# Editing a nanobody against the mini-circle protein

This site on the mini-circle protein of Actinomycetes posed a mixed chemical problem. Its helices and loops set aliphatic and aromatic side chains beside arginines and acidic residues, so a binder had to cover greasy surface without stranding charges away from water. All structures here were computed, and every change in binding was a prediction rather than a measurement.

Target: MHRREDRPVNELENLRRWLDDLRATVERKADGLTAEQLAARSTPPSSLSILGLVRHLAQMEHYWFVLTLSRADEPQLYVADGDWDAQFRDAVADQAVVDEAFETWRAVRVRADAVLDRLEPGDLEFVWDADDRTGSVRGALTQVLYEYARHAGHLDLLREAIDGQTGE

Starting nanobody: QVQLVESGGGVVQPGRSLRLSCAASGFTFIRSNSGWYRQAPGKQRELVASIFVALDTTNYADSVKGRFTISRDNSKNTMYLQMNSLKPEDTAVYYCATQLSVGGSSEYYWGQGTQVTVSS

Numbering runs sequentially along each chain and follows no antibody scheme. Each mutant was built on the running best and compared with it.

## G104D

Binder G104, in CDR3, had no steady contact with the target. Taken alone, the G104D mutant was predicted to bind more tightly than the starting design, and it became the running best.

D104 lay against target N10, while binder S105 gained a hydrogen bond to target E125 and binder S106 one to the backbone of target G122. Replacing a flexible glycine may have steadied the loop.

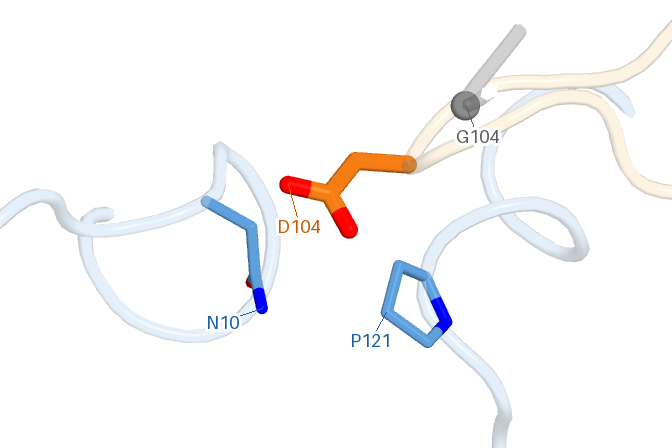
G104D beside target N10 and P121, with the old side chain gray, the new one orange and target residues blue. Only one of the repeated predictions is pictured each time, with dashes for its possible hydrogen bonds; some don't hold up in repeat predictions, and the text doesn't count them.

## Q99L

Binder Q99, in CDR3, rested on target E125 and hydrogen-bonded to its backbone. Under Q99L, the modelled interface became neither stronger nor weaker, and the edit was set aside.

Leucine lost that bond but touched target E125 and F126. Binder Y108 gained a hydrogen bond to the backbone of target V127, while binder D104 left target N10. Gains and losses plausibly cancelled.

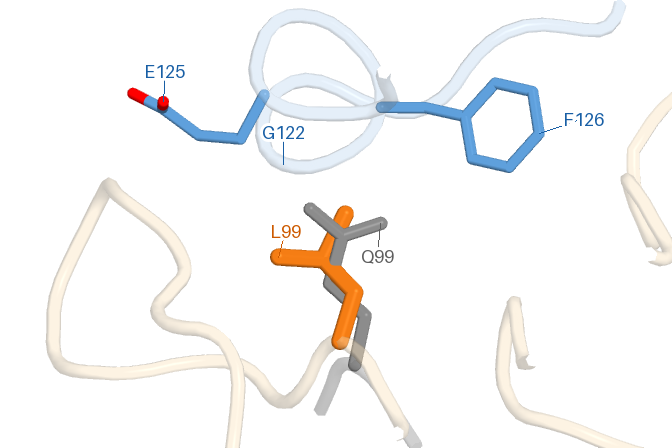
Q99L with target G122, E125 and F126.

## N33M

In CDR1, binder N33 hydrogen-bonded to target D123 and touched F126. N33M sent predicted binding down against the running best and was dropped.

Methionine reached target F126 and W128, and the pose shifted. Binder R31 gained salt bridges to target E120 and D123, but binder L47, S50 and A54 lost contacts. Removing the polar amide probably released an anchor that positioned the nanobody.

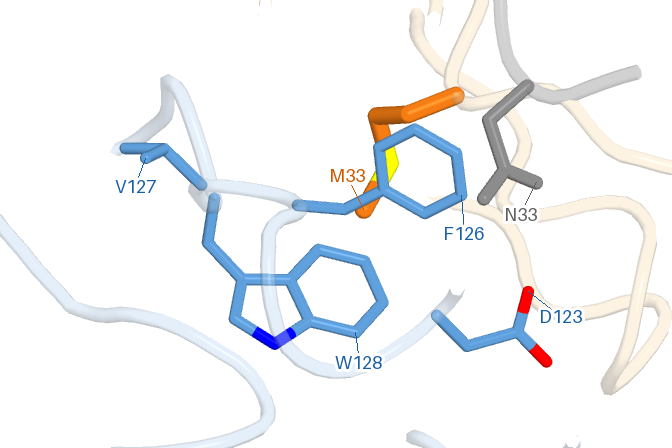
N33M among target D123, F126, V127 and W128.

## A54S

Binder A54, in CDR2, hydrogen-bonded through its backbone to target R118. The computed effect of A54S was improved target engagement, and this mutant became the running best.

S54 bonded to target D123 instead. Its small hydroxyl likely gave the carboxylate a partner at little cost in space.

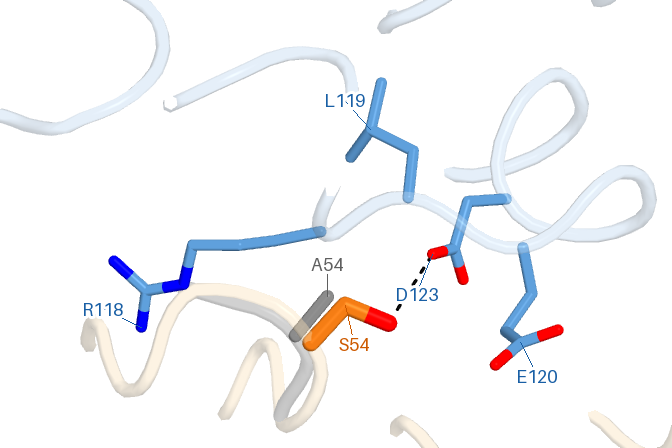
A54S near target R118, L119, E120 and D123.

## Q99L with S54 in place

Binder Q99 still touched target E125 and bonded to its backbone. When Q99L was introduced into the new running best, predicted binding was essentially unchanged, so glutamine stayed.

The same trade appeared: contact with target F126 and a bond to the V127 backbone were gained, while the E125 backbone bond and N10 contact were lost. The CDR2 serine apparently did little to this balance.

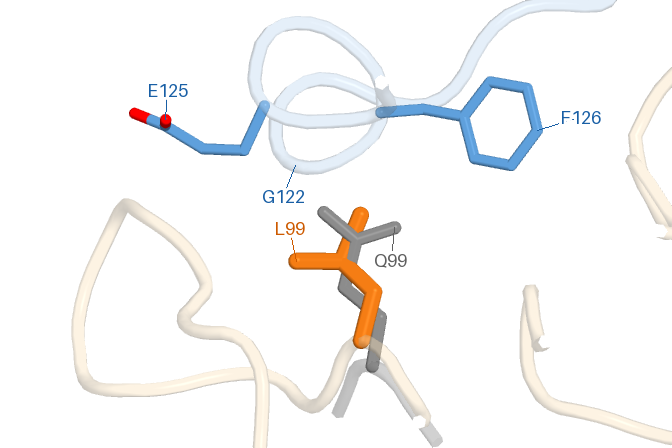
Q99L beside target G122, E125 and F126.

## N59R+Y108R

Binder N59, in CDR2, hydrogen-bonded to target R71 and leaned on W128, while binder Y108, in CDR3, only grazed target E125, F126 and V127. The N59R+Y108R mutant was predicted to bind far less tightly and was discarded.

No reliable pose emerged. An arginine at 59 may have been repelled by target R71, but neither edit was tested separately.

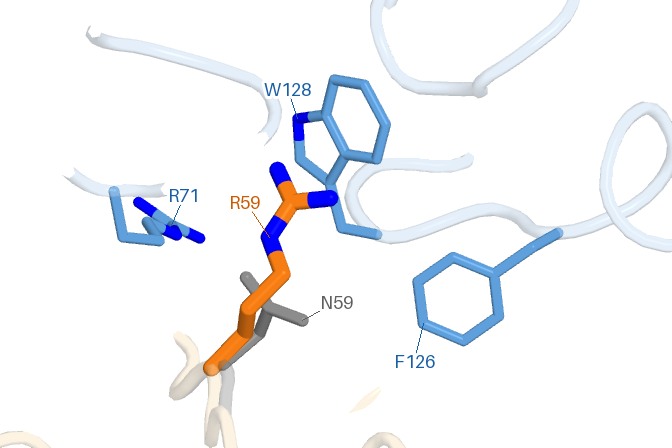
N59R laid onto the earlier design's pose, with target R71, F126 and W128.

## Q99L+S106A

In CDR3, binder Q99 and S106 touched target E125 and G122 respectively, each bonding to its partner's backbone. Under Q99L+S106A, the modelled interface became stronger, and both edits were carried forward.

L99 covered target E125 and F126, and A106 met target G122 and E125. Binder Y108 bonded to the target V127 backbone, and the backbone of binder S54 to target R118. Since Q99L alone had been neutral, alanine seemed to tip the balance, by itself or together with leucine, perhaps by letting the loop sit closer.

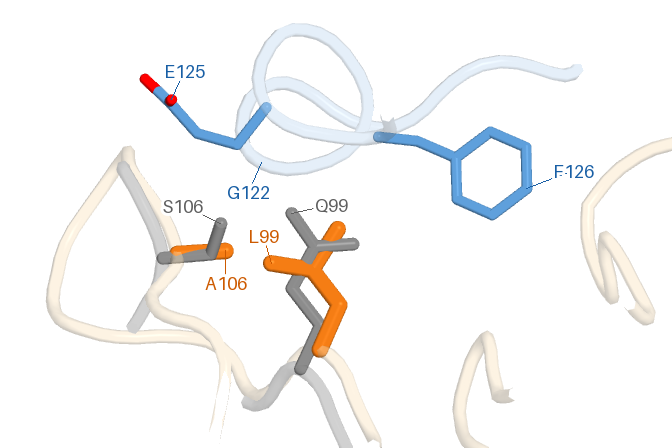
Q99L+S106A against target G122, E125 and F126.

## F52I+L99H

Binder F52, in CDR2, spanned target L119, D123, F126 and V137, and binder L99 touched target E125 and F126. F52I+L99H sent predicted binding far down, and neither edit was kept.

I52 reached only target F126 and W128, while H99 kept leucine's partners. Binder A106 lost its contacts, although binder L47, S50 and L55 gained new ones. A poorly fitting branched residue at 52, a more polar one at 99, or both could have been responsible.

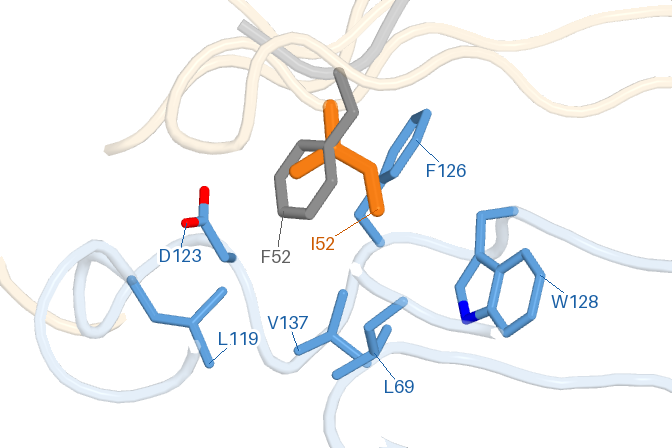
F52I amid target L69, L119, D123, F126, W128 and V137.

## L55W+L99I

Binder L55, in CDR2, nestled among target L69, V115, R118 and L119, while binder L99 lay on target E125 and F126. The computed effect of L55W+L99I was greatly reduced engagement, so the running best stood.

The mutant could not be placed with confidence. Tryptophan may have overfilled the hydrophobic patch, and isoleucine, which branches next to the backbone, may have fitted poorly at 99.

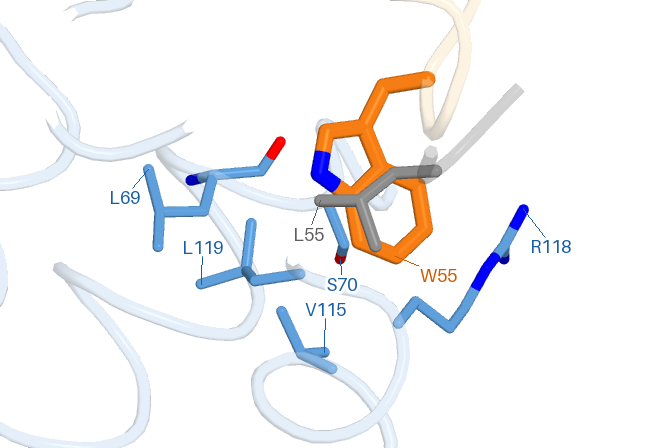
L55W with target L69, S70, V115, R118 and L119.

## S54K+D56T

In CDR2, binder S54 hydrogen-bonded to target R118 and D123, and binder D56 just brushed R118. When S54K+D56T was introduced, predicted binding was severely weakened, and the pair was dropped.

There was no dependable pose to inspect. Lysine might have been too long for the serine's place, and both edits made the loop more positive beside a target arginine.

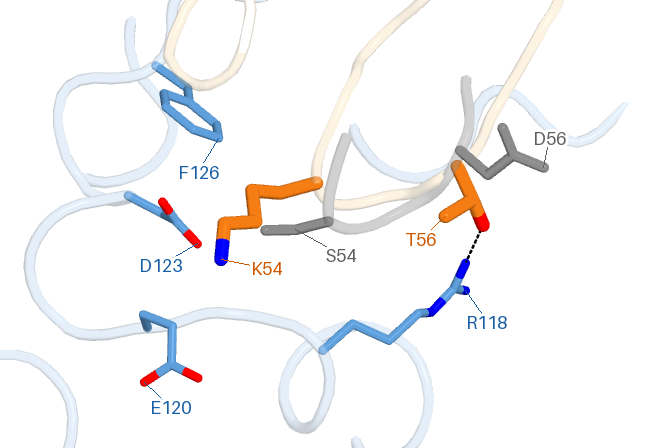
S54K+D56T near target R118, E120, D123 and F126.

## T57V+S105T

Binder T57, in CDR2, rested against target S70 and R71, and binder S105 hydrogen-bonded to target E125. The T57V+S105T mutant was expected to bind about as tightly as the running best and was not adopted.

Both residues kept their partners. Valine preserved threonine's shape and threonine preserved serine's hydroxyl, which probably explained the even result.

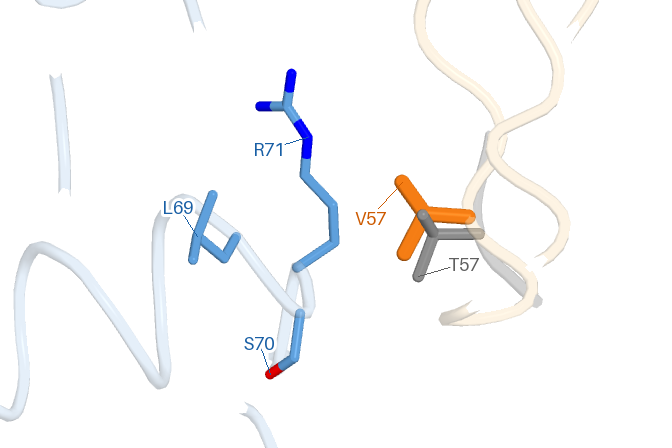
T57V beside target L69, S70 and R71.

## I30E+T57V

Binder I30, in CDR1, made no lasting target contact, while binder T57 touched target S70 and R71. Under I30E+T57V, the modelled interface became stronger, and both edits joined the running best.

E30 also lacked a steady contact, and V57 kept the same neighbours, so the contacts did not explain the gain. The previous mutant hinted that glutamate mattered, but I30E was never tested alone.

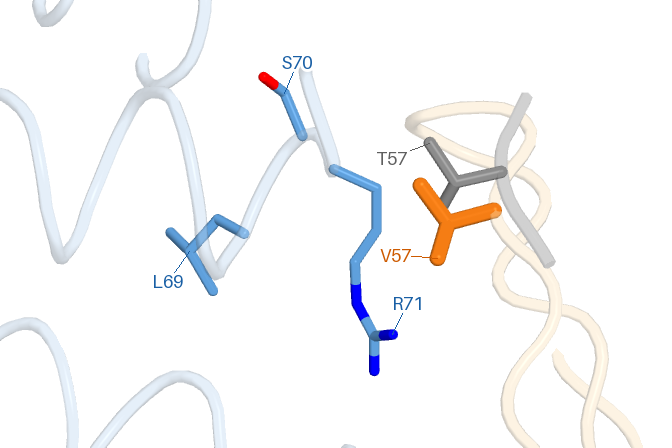
T57V against target L69, S70 and R71.

## L55Y+D104F

Binder L55 sat among target L69, V115, R118 and L119, and binder D104 touched target N10. L55Y+D104F sent predicted binding steeply down, and both edits were discarded.

No trustworthy pose was found. Tyrosine may have been too bulky for leucine's place, though phenylalanine could also have disturbed CDR3.

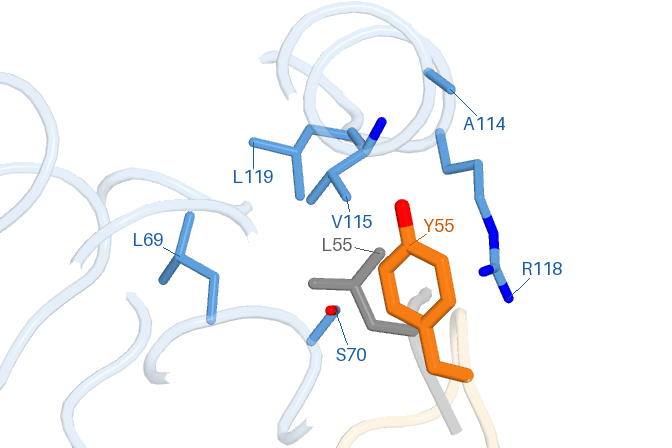
L55Y laid onto the earlier design's pose, with target L69, S70, A114, V115, R118 and L119.

## L55Y+N59D

Binder L55 occupied that same patch, while binder N59 bonded to target R71 and touched W128. The computed effect of L55Y+N59D was much poorer engagement, and the running best was retained.

The pose was again uncertain. Aspartate could in principle have paired with target R71, yet this mutant fared like the others with an aromatic residue at 55. That pattern suggested limited room there, without clearing N59D.

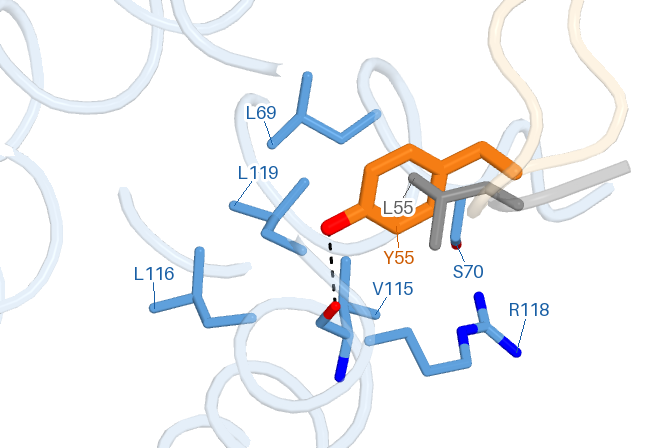
L55Y among target L69, S70, V115, L116, R118 and L119.

## L99V

Binder L99 lay across target E125 and F126. When L99V was introduced, predicted binding was greatly weakened, so leucine stayed.

V99 held no steady contact with the target. Shorter by one carbon and branched nearer the backbone, it probably could not reach a surface that both glutamine and leucine had touched.

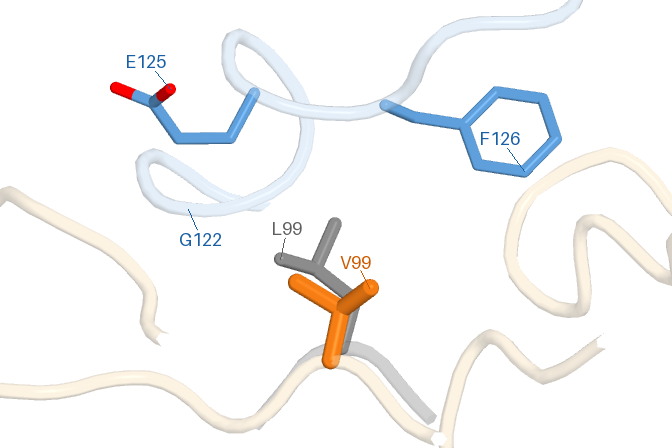
L99V with target G122, E125 and F126.

## N33L

Binder N33 still bonded to target D123 and touched F126. Taken alone, the N33L mutant was predicted to bind far less tightly and was rejected.

It yielded no credible pose. Leucine roughly matched asparagine in size but offered no side-chain hydrogen bond, so this result, like N33M, pointed to a need for a polar partner at target D123.

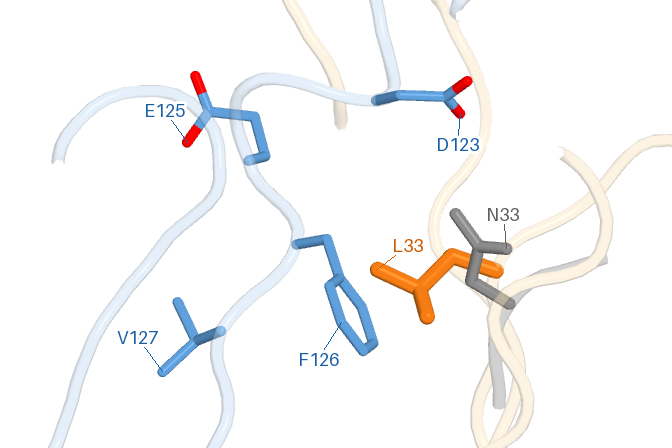
N33L near target D123, E125, F126 and V127.

## F52L

Binder F52 contacted target L119, D123, F126 and V137. F52L left predicted binding flat against the running best, and phenylalanine was retained.

L52 kept only target D123 and F126, while the backbone of binder L55 gained a hydrogen bond to target R118. That bond may have offset the lost packing, and an aromatic ring appeared dispensable here.

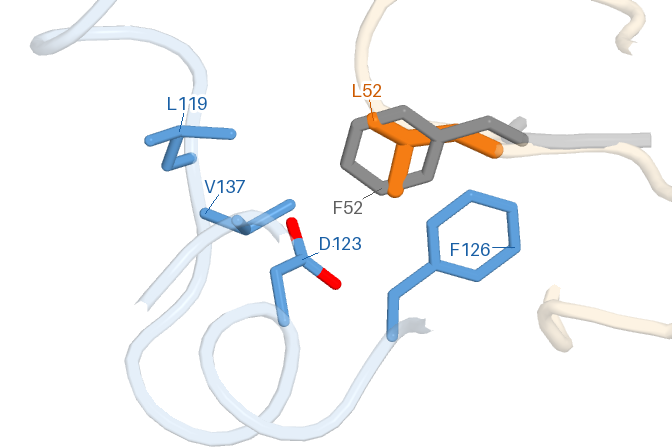
F52L amid target L119, D123, F126 and V137.

## The final design

The overall best was I30E+A54S+T57V+Q99L+G104D+S106A. It was predicted to bind far better than the starting nanobody, and its interface was modelled with confidence.

Final sequence: QVQLVESGGGVVQPGRSLRLSCAASGFTFERSNSGWYRQAPGKQRELVASIFVSLDVTNYADSVKGRFTISRDNSKNTMYLQMNSLKPEDTAVYYCATLLSVGDSAEYYWGQGTQVTVSS

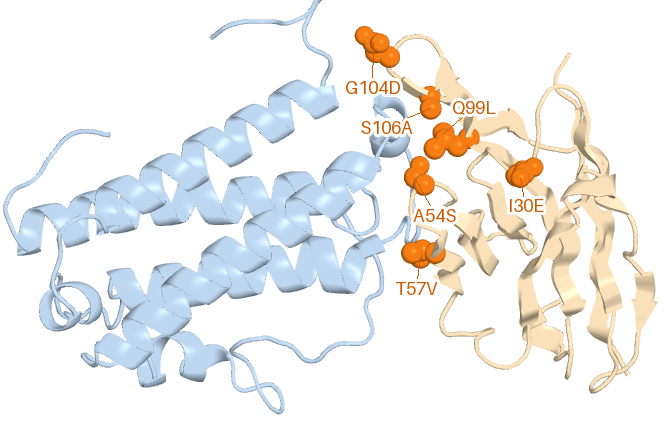
The final complex, with the target pale blue, the binder pale orange and the side chains that differ from the start as orange spheres.

## What this target wants from a binder

The predictions favored well-fitted hydrophobic side chains bordered by small hydrogen-bonding ones. CDR2 supplied much of the packing: leucine at 55 against target L69, V115, R118 and L119, phenylalanine or leucine at 52 over target F126, and valine or threonine at 57 beside target S70 and R71. Binder framework residues L47 and S50 covered target W128 and F126.

Among polar contacts, they favored asparagine at binder position 33 and serine at 54 as partners for target D123, with binder N59 retained beside target R71. In CDR3, the preferred combination was leucine at 99 with alanine at 106, aspartate at 104, and a hydroxyl at 105 for target E125, while binder Y108 bonded to the target V127 backbone. Glutamate at 30 accompanied a gain that remained unexplained.

The clearest things to avoid were nonpolar replacements at binder position 33 and a short, branched residue at 99. The predictions also disfavored aromatics at 55, F52I+L99H, and the more positive pairs S54K+D56T and N59R+Y108R, although each of those warnings rested on double mutants.